User: The target is a NUDIX domain-containing protein from Rhodospirillales, possibly just one domain of it, and the binder is an 80-residue minibinder.

Target sequence: MDTVRNFPITGILKPADATAVIIWTPDGRYLMQVRDDIPGIFYPGHYGLFGGAREDGETFEECAIREVREELDLDIRGHLRPFTSCMLGFEPFGYGRVERVFFDCCLPEDALTGLVLTEGQRYELIDGETLLSMKRVTPYDAFALWQHINVRNSPAR

Starting design: MSEDEFENELAELTELQDILFNEVLKNAPKIKGNPEIFKKVIKKLKKIVKSYKSDNPIIEKLLKFLLKVSISMLRFFKEQ

Co-folded model of the target and the binder:
Amino acid sequence: MDTVRNFPITGILKPADATAVIIWTPDGRYLMQVRDDIPGIFYPGHYGLFGGAREDGETFEECAIREVREELDLDIRGHLRPFTSCMLGFEPFGYGRVERVFFDCCLPEDALTGLVLTEGQRYELIDGETLLSMKRVTPYDAFALWQHINVRNSPAR
Amino acid sequence: MSEDEFENELAELTELQDILFNEVLKNAPKIKGNPEIFKKVIKKLKKIVKSYKSDNPIIEKLLKFLLKVSISMLRFFKEQ
Repeated sequence: MDTVRNFPITGILKPADATAVIIWTPDGRYLMQVRDDIPGIFYPGHYGLFGGAREDGETFEECAIREVREELDLDIRGHLRPFTSCMLGFEPFGYGRVERVFFDCCLPEDALTGLVLTEGQRYELIDGETLLSMKRVTPYDAFALWQHINVRNSPAR
Repeated sequence: MSEDEFENELAELTELQDILFNEVLKNAPKIKGNPEIFKKVIKKLKKIVKSYKSDNPIIEKLLKFLLKVSISMLRFFKEQ
């Protein structure tokens, strides 16, 4: 659990350069992490992407591979594609500017069968159209996800 | 719209996301208990999005989502 000094909610978010991975199936479903719905964590009960903070000496791609392996016991090496990024200025909170880098990773459903979950994590496969209507998607992941759903639903993309 | 034009618009939306999210973060420490700041930031987010125009319906749909996400993020900080 990351700690964020002076952040308005309990300080559980630590701003850092990070990755997020849009894991999806060819039939248009998305593997979403479901955050615990408890007070004091960042965006409780929301759906988000798997990923995490980049460690010293890692590329963003190496970070994505490591985090997904740690979170899901899933090897995504060779399946990652760069997708988008955003820059977040946490100077008003006493931190710096950080980058969140998004990859996508298209896998067949049977590759997702039997995933090993870390303690406290839960996941759901959710079709893209349902995700577009959902209210409880973390905003820092939501726009990248919505870009992917709307662009990847087009043929030949 | 050409594929190059579409990709350019997507890149512009990425820049717009940064502008909107950072407008939210800039005001986040001051938003709780300050309904005038909340109202002012909402107006600013809407104005920023309104200034971007596109004939592409996918881009227009993404602009609407981007505004919704930015407002949702602001509301989260208001409710802290």

How does the binder sit?

Reply: It engages through helices 1 and 3. On helix 1, Thr14, Asp18 and Asn22 hydrogen-bond along the target strand from Thr84 to Gly89, while Phe21 and Leu25 cover the target's Leu88. On helix 3, Leu62, Phe65, Leu66, Val69 and Met73 line the target helix bearing Pro139, Phe143 and Trp146, and Phe76 meets the target's Phe42 and Tyr43. All structures and binding changes here come from a model's assessment of each interface, not from measurement.

User: What does isoleucine 58 to valine do?

Reply: It is predicted to be harmless. On helix 3, Ile58 rests against the target's Asn150, whereas the shorter valine only grazes Asn150 and Val151. That contact seems to matter little, and the starting design remains the template, the best design so far.

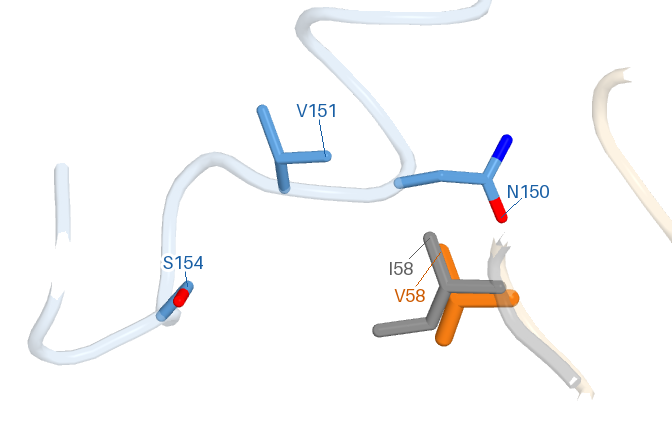
Isoleucine 58 to valine near the target's Asn150, Val151 and Ser154, with the old side chain gray, the new one orange and target residues blue. In every panel, a dashed line is a polar contact in that particular model; only those that persist from model to model count as bonds in the text.

User: And threonine 14 to asparagine with phenylalanine 76 to tryptophan?

Reply: The predicted effect is positive, and this mutant becomes the template. Asn14 keeps threonine's hydrogen bond to the target's Thr84 and also reaches Gln147. Trp76 lies against the target's Phe42 and Tyr43, as phenylalanine does, but with a broader ring. Either the longer polar reach or the larger aromatic surface could be responsible.

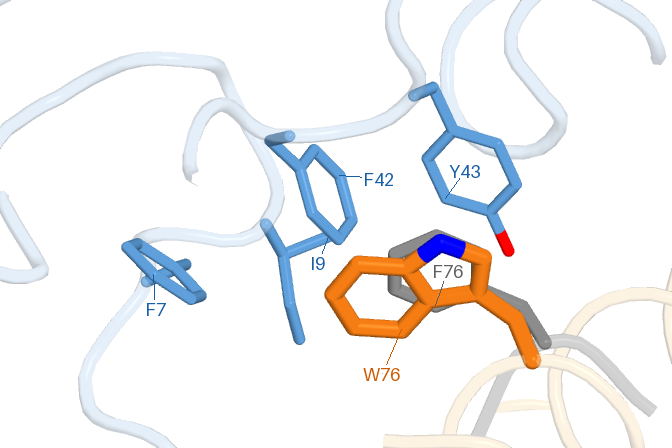
Phenylalanine 76 to tryptophan beside the target's Phe42 and Tyr43.

User: What about lysine 26 to glutamate with lysine 32 to glutamine?

Reply: The pair is predicted to be tolerated, leaving the template unchanged. Position 26 on helix 1 only brushes the target's Pro92 with either charge. In the loop, Gln32 finds the target's Phe7 where lysine has no steady partner, and the binder's Gln80 meets the target's Pro8, with no evident benefit.

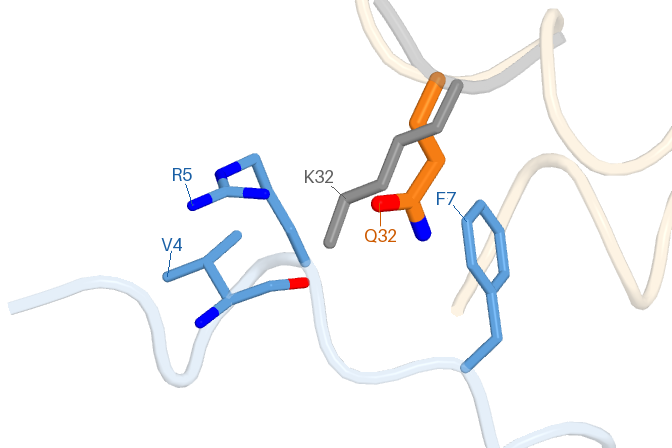
Lysine 32 to glutamine near the target's Val4, Arg5 and Phe7.

User: And lysine 32 to glutamine alone?

Reply: This is also predicted to be harmless, and the template stays. Neither side chain holds a steady target contact here, so the touch on the target's Phe7 looks incidental.

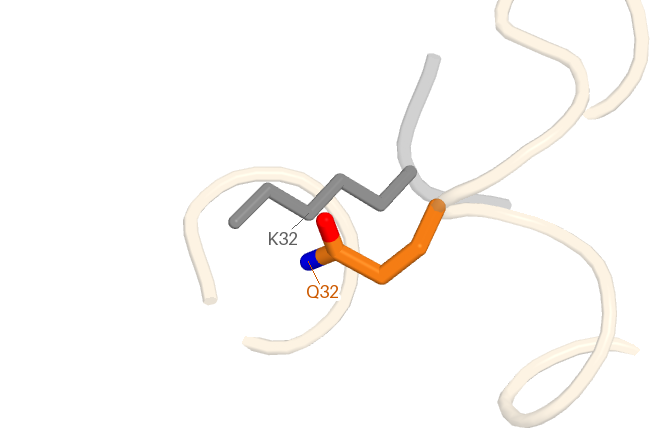
Lysine 32 to glutamine, with no target residue close enough to draw.

User: How does methionine 73 to glutamate fare?

Reply: The predicted effect is neutral, so Met73 stays. Glutamate preserves methionine's contact with the target's Pro139 and adds packing and a hydrogen bond with Tyr140, while the binder's Val69 gains the target's Ala142. The cost of partly burying a charge may offset those gains.

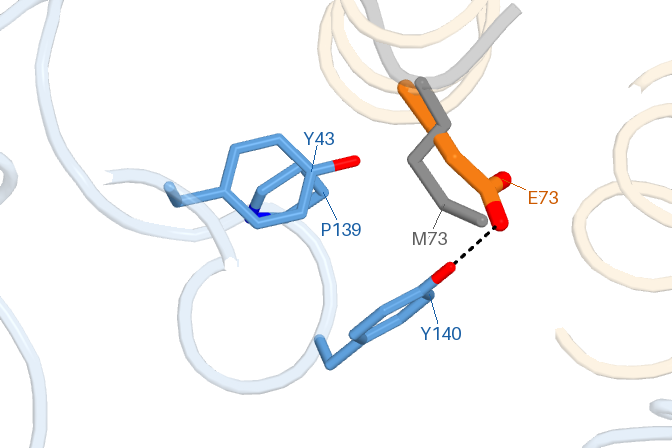
Methionine 73 to glutamate among the target's Tyr43, Pro139 and Tyr140.

User: What happens with proline 29 to phenylalanine and phenylalanine 65 to glycine?

Reply: Together they are predicted to be severely damaging and are not kept. Pro29, on helix 1, nestles against the target's Pro92 and Phe93; phenylalanine instead meets the target's Leu13, Phe90 and Phe93. Gly65 gives up the old ring's contacts with the target's Ala142 and Phe143 and scarcely reaches Trp146. Added bulk at one site or lost packing at the other could be the cause.

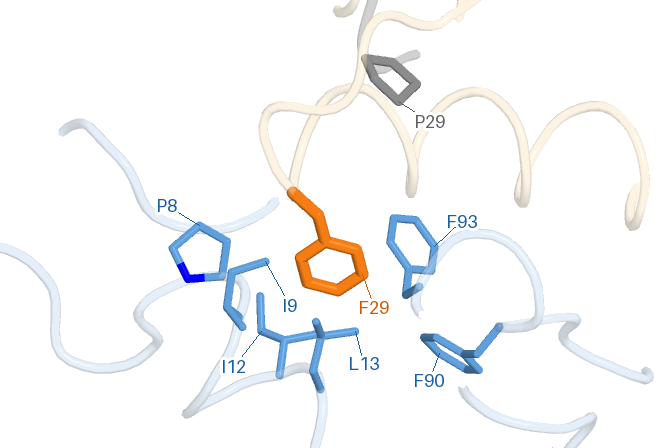
Proline 29 to phenylalanine near the target's Leu13, Phe90 and Phe93, with the old binder laid onto the new pose.

User: And asparagine 22 to serine with tryptophan 76 to phenylalanine?

Reply: This mutant is predicted to be harmful, so the template stands. Asn22 hydrogen-bonds to the backbone of the target's Met87 and Gly89, which the shorter serine fails to do, and the binder's Asp18 slips off the target's Cys86. Phe76 retains the target's Phe42 and Tyr43 and adds Pro44. The lost backbone bonds are a plausible cause, though the smaller ring may contribute.

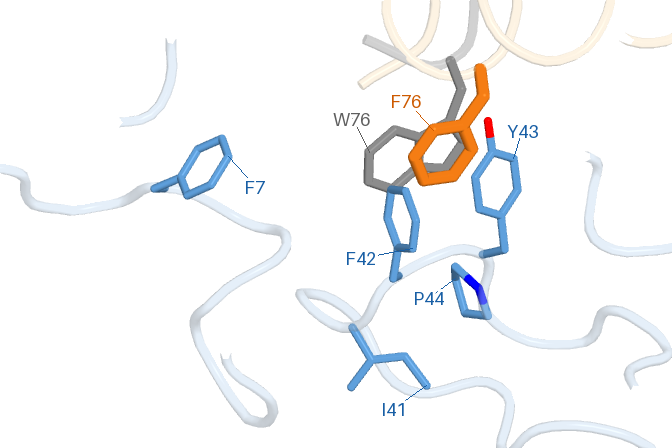
Tryptophan 76 to phenylalanine beside the target's Phe42, Tyr43 and Pro44.

User: What about valine 69 to tryptophan and methionine 73 to tryptophan?

Reply: The predicted effect is negative, and neither is adopted. Both original residues lean on the target's Pro139. The tryptophans keep that contact and spread further, Trp69 to the target's Lys135, Val137, Ala142 and Trp146, and Trp73 to its Tyr43 and Leu88. Wider contact need not mean better fit: such large rings a helical turn apart may crowd the interface.

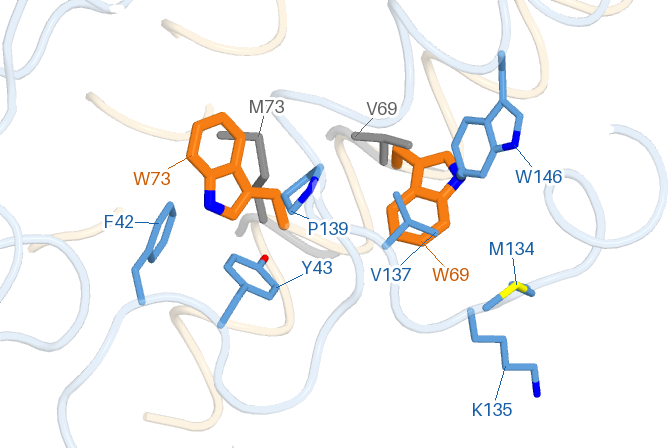
Valine 69 to tryptophan and methionine 73 to tryptophan around the target's Tyr43, Pro139 and Trp146.

User: And phenylalanine 6 to isoleucine with phenylalanine 21 to leucine?

Reply: These helix 1 substitutions are predicted to be damaging, and the template keeps both rings. Ile6 largely loses phenylalanine's hold on the target's Val151, while Leu21 still meets the target's Leu88 with a smaller side chain. New contacts elsewhere, including a salt bridge from the binder's Glu7 to the target's Arg152, apparently cannot replace the aromatic surface.

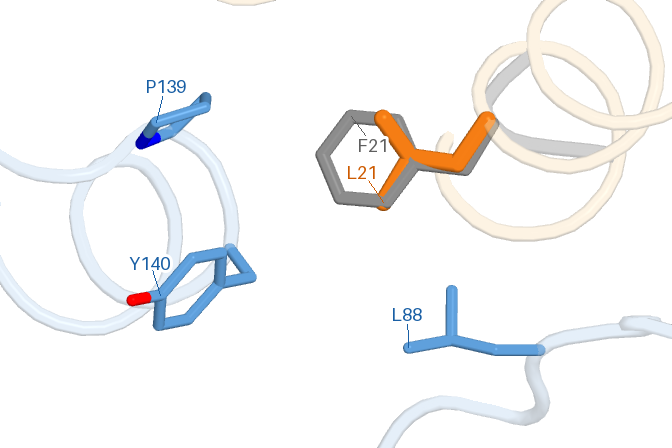
Phenylalanine 21 to leucine near the target's Leu88, Pro139 and Tyr140.

User: How about glutamate 3 to leucine with leucine 25 to phenylalanine?

Reply: The combination is predicted to be harmful and is set aside. Leu3 settles against the target's Ala156 and Arg157, where glutamate only skims Arg157. Phe25 adds the target's Gly89 to leucine's partners, Leu88 and Phe90. However, the binder's Asn22 loses its backbone hydrogen bonds and Asp18 leaves the target's Cys86, suggesting that the larger ring may pry helix 1 off the strand.

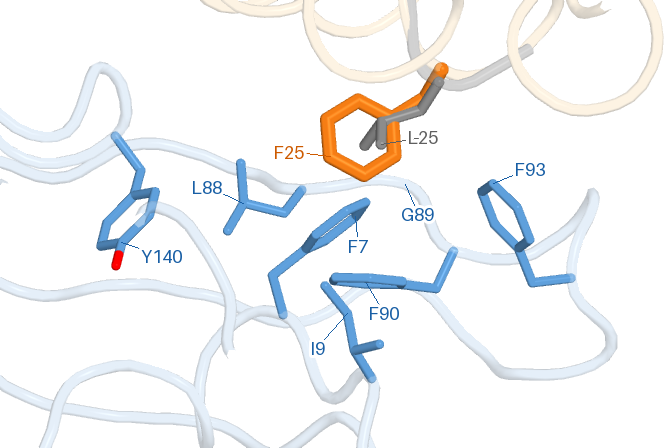
Leucine 25 to phenylalanine beside the target's Leu88, Gly89 and Phe90.

User: What does leucine 62 to isoleucine do with phenylalanine 65 to glycine?

Reply: This pair is predicted to be advantageous and gives the new template. Ile62 keeps leucine's contacts with the target's Phe143, Gln147 and Asn150 but drops Trp146. Gly65 retains only a faint touch on the target's Phe143 and Trp146. Meanwhile the binder's Ile58 engages the target's Asn150 and Val69 gains Ala142 and Phe143, although the binder's Leu13 and Asp18 lose some packing. Less bulk may let helix 3 seat better, but neither substitution can take sole credit. Since Gly65 is acceptable here, Phe29 becomes the likelier cause of the earlier predicted loss.

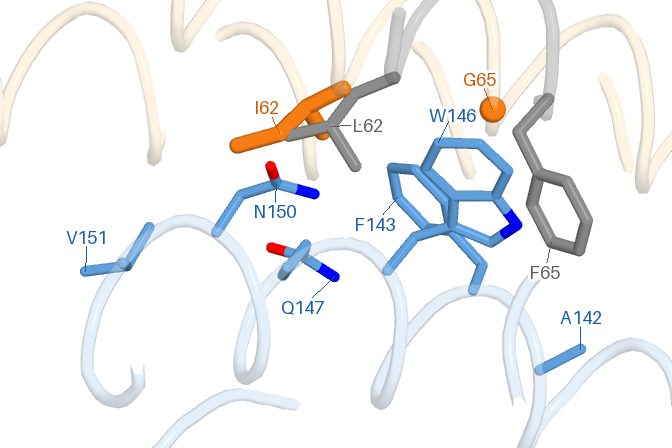
Leucine 62 to isoleucine and phenylalanine 65 to glycine facing the target's Phe143, Trp146, Gln147 and Asn150.

User: And lysine 26 to leucine?

Reply: It is predicted to be tolerated, with no change of template. Like lysine and glutamate, leucine hardly reaches the target's Pro92, so this position seems indifferent to charge or hydrophobicity.

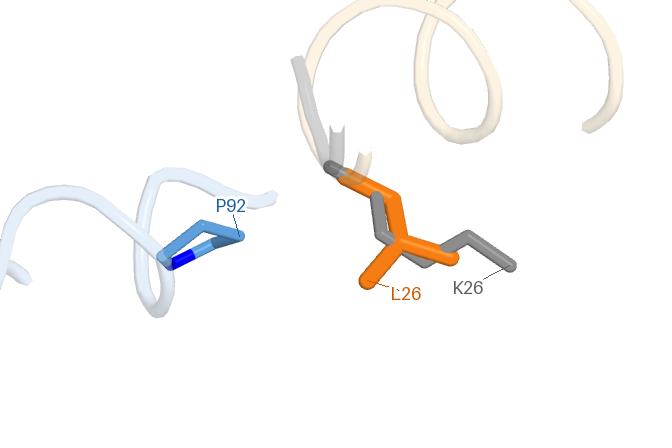
Lysine 26 to leucine near the target's Pro92.

User: What about lysine 68 to phenylalanine with glutamine 80 to phenylalanine?

Reply: The predicted effect is strongly negative, and both are discarded. On helix 3, Lys68 lightly touches the target's Leu132 and Trp146, whereas phenylalanine presses against Lys135 and Trp146. The binder's terminal residue 80 switches from the target's Phe7 to Phe42. Its Phe77 then loses that same Phe42, and its Val69 loses the target's Ala142 and Phe143. The new rings appear to displace existing packing.

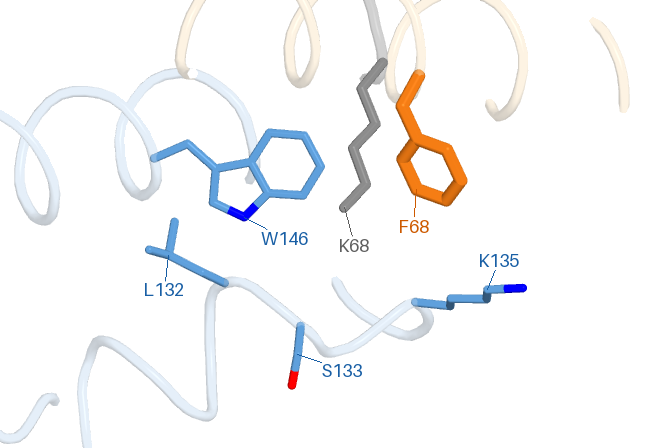
Lysine 68 to phenylalanine near the target's Leu132, Lys135 and Trp146.

User: How does aspartate 18 to methionine fare?

Reply: It is predicted to be very harmful, so Asp18 stays. Aspartate hydrogen-bonds to the backbone of the target's Met87. Methionine lies against the target's Cys86 and Met87 without that bond, and the binder's Val69 also loses the target's Phe143. This single substitution suggests that the strand edge needs a polar partner.

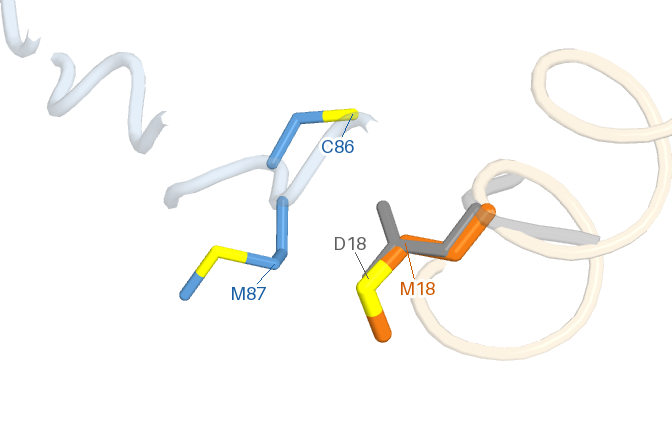
Aspartate 18 to methionine beside the target's Cys86 and Met87.

User: What does methionine 73 to glutamate do in the current template?

Reply: Here it is predicted to be helpful, and the mutant becomes the template. Met73 touches the target's Pro139 and makes a backbone hydrogen bond with Tyr43. Glu73 gives up that bond, keeps Pro139, and again lies against and hydrogen-bonds to the target's Tyr140. On helix 1, Gln17 gains a bond to the backbone of the target's Ser85, and both Gln17 and Asp18 meet its Cys86. The same substitution is neutral before Ile62 and Gly65 are present, so its value seems to depend on how the helices sit.

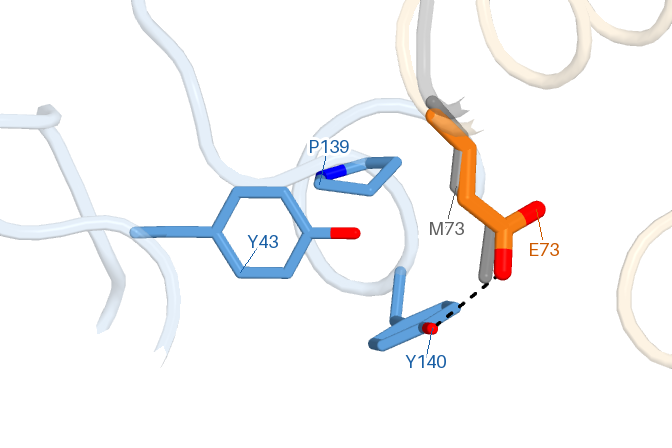
Methionine 73 to glutamate among the target's Tyr43, Pro139 and Tyr140.

User: And lysine 30 to arginine?

Reply: This is predicted to be harmless but is not carried forward. Both residues are positively charged, and neither holds a steady target contact from this spot on helix 1. The binder's Asp18 and Asn22 lose some packing at no apparent cost.

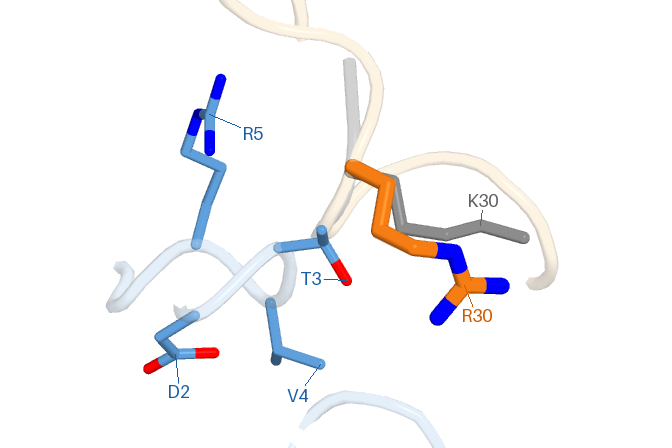
Lysine 30 to arginine near the target's Asp2, Thr3, Val4 and Arg5.

User: What about phenylalanine 6 to methionine with glutamate 73 to serine?

Reply: They are predicted to be highly damaging, and the template holds. Met6 loses the ring's contact with the target's Val151. Ser73 keeps the target's Pro139 and hydrogen-bonds to Tyr43, but no longer reaches Tyr140. The binder's Gln17 also lets go of the strand, and Phe21 leaves the target's Phe143. Either substitution could be loosening the interface.

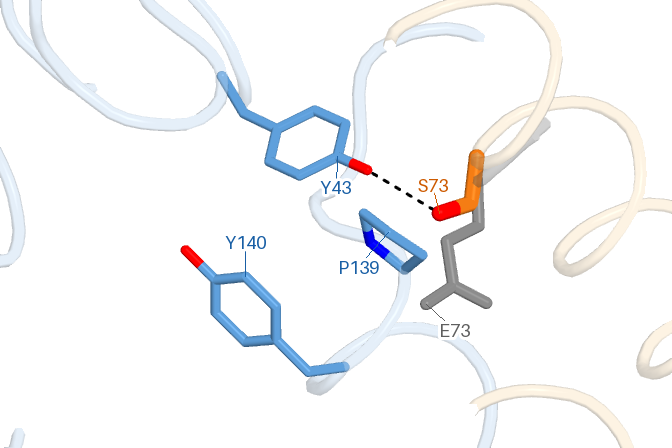
Glutamate 73 to serine among the target's Tyr43, Pro139 and Tyr140.

User: And phenylalanine 21 to methionine with phenylalanine 77 to lysine?

Reply: The predicted effect is sharply negative, so neither is kept. Met21 preserves the ring's contacts with the target's Leu88, Tyr140 and Phe143 and adds Pro139. On helix 3, Lys77 abandons phenylalanine's partners, the target's Phe42 and Phe93, and only grazes Tyr43. The binder's Gln17 shifts from the strand to the target's Gln147. Putting a charge in that aromatic patch is the likelier problem, though Met21 may share the blame.

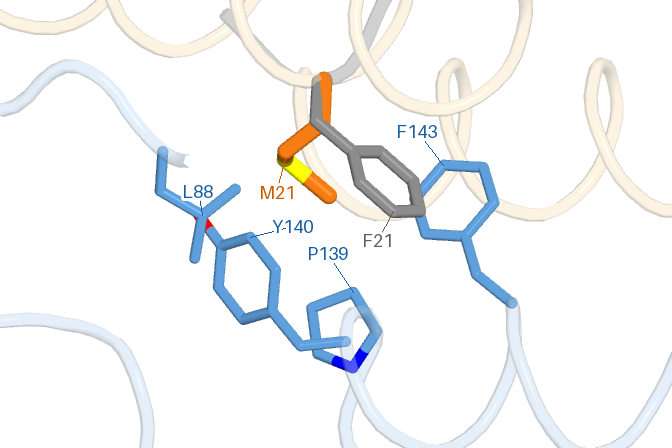
Phenylalanine 21 to methionine among the target's Leu88, Pro139, Tyr140 and Phe143.

User: Which design is best overall, and what does this target want?

Reply: The best carries Asn14, Ile62, Gly65, Glu73 and Trp76. Its modelled interface is confident, and it is predicted to bind far better than the starting design.

Final design: MSEDEFENELAELNELQDILFNEVLKNAPKIKGNPEIFKKVIKKLKKIVKSYKSDNPIIEKILKGLLKVSISELRWFKEQ

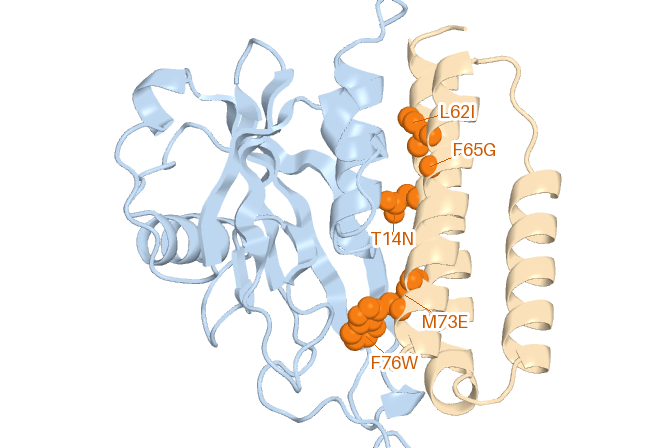
The final complex, with the target pale blue, the binder pale orange and side chains that differ from the start as orange spheres.

The predictions favor polar side chains along the target strand from Thr84 to Gly89: the binder's Asn14, Gln17, Asn22 and especially Asp18. They favor compact residues against the target helix, with Ile62 and Gly65 as a pair and Val69 beside them. In that setting, the binder's Glu73 suits the target's Tyr140.

Aromatics appear to suit binder position 6 against the target's Val151, position 21 against Leu88, Tyr140 and Phe143, and positions 76 and 77 against Phe42, Tyr43 and Phe93, though this evidence comes from paired substitutions. Binder positions 26, 30, 32 and 58 tolerate the changes tried.

The predictions argue against giving up hydrogen bonds to the strand and, with the same caution about pairs, against lysine at binder position 77 or large rings at 25, 29, 68, 69, 73 and 80, where new contacts come with poorer predicted binding.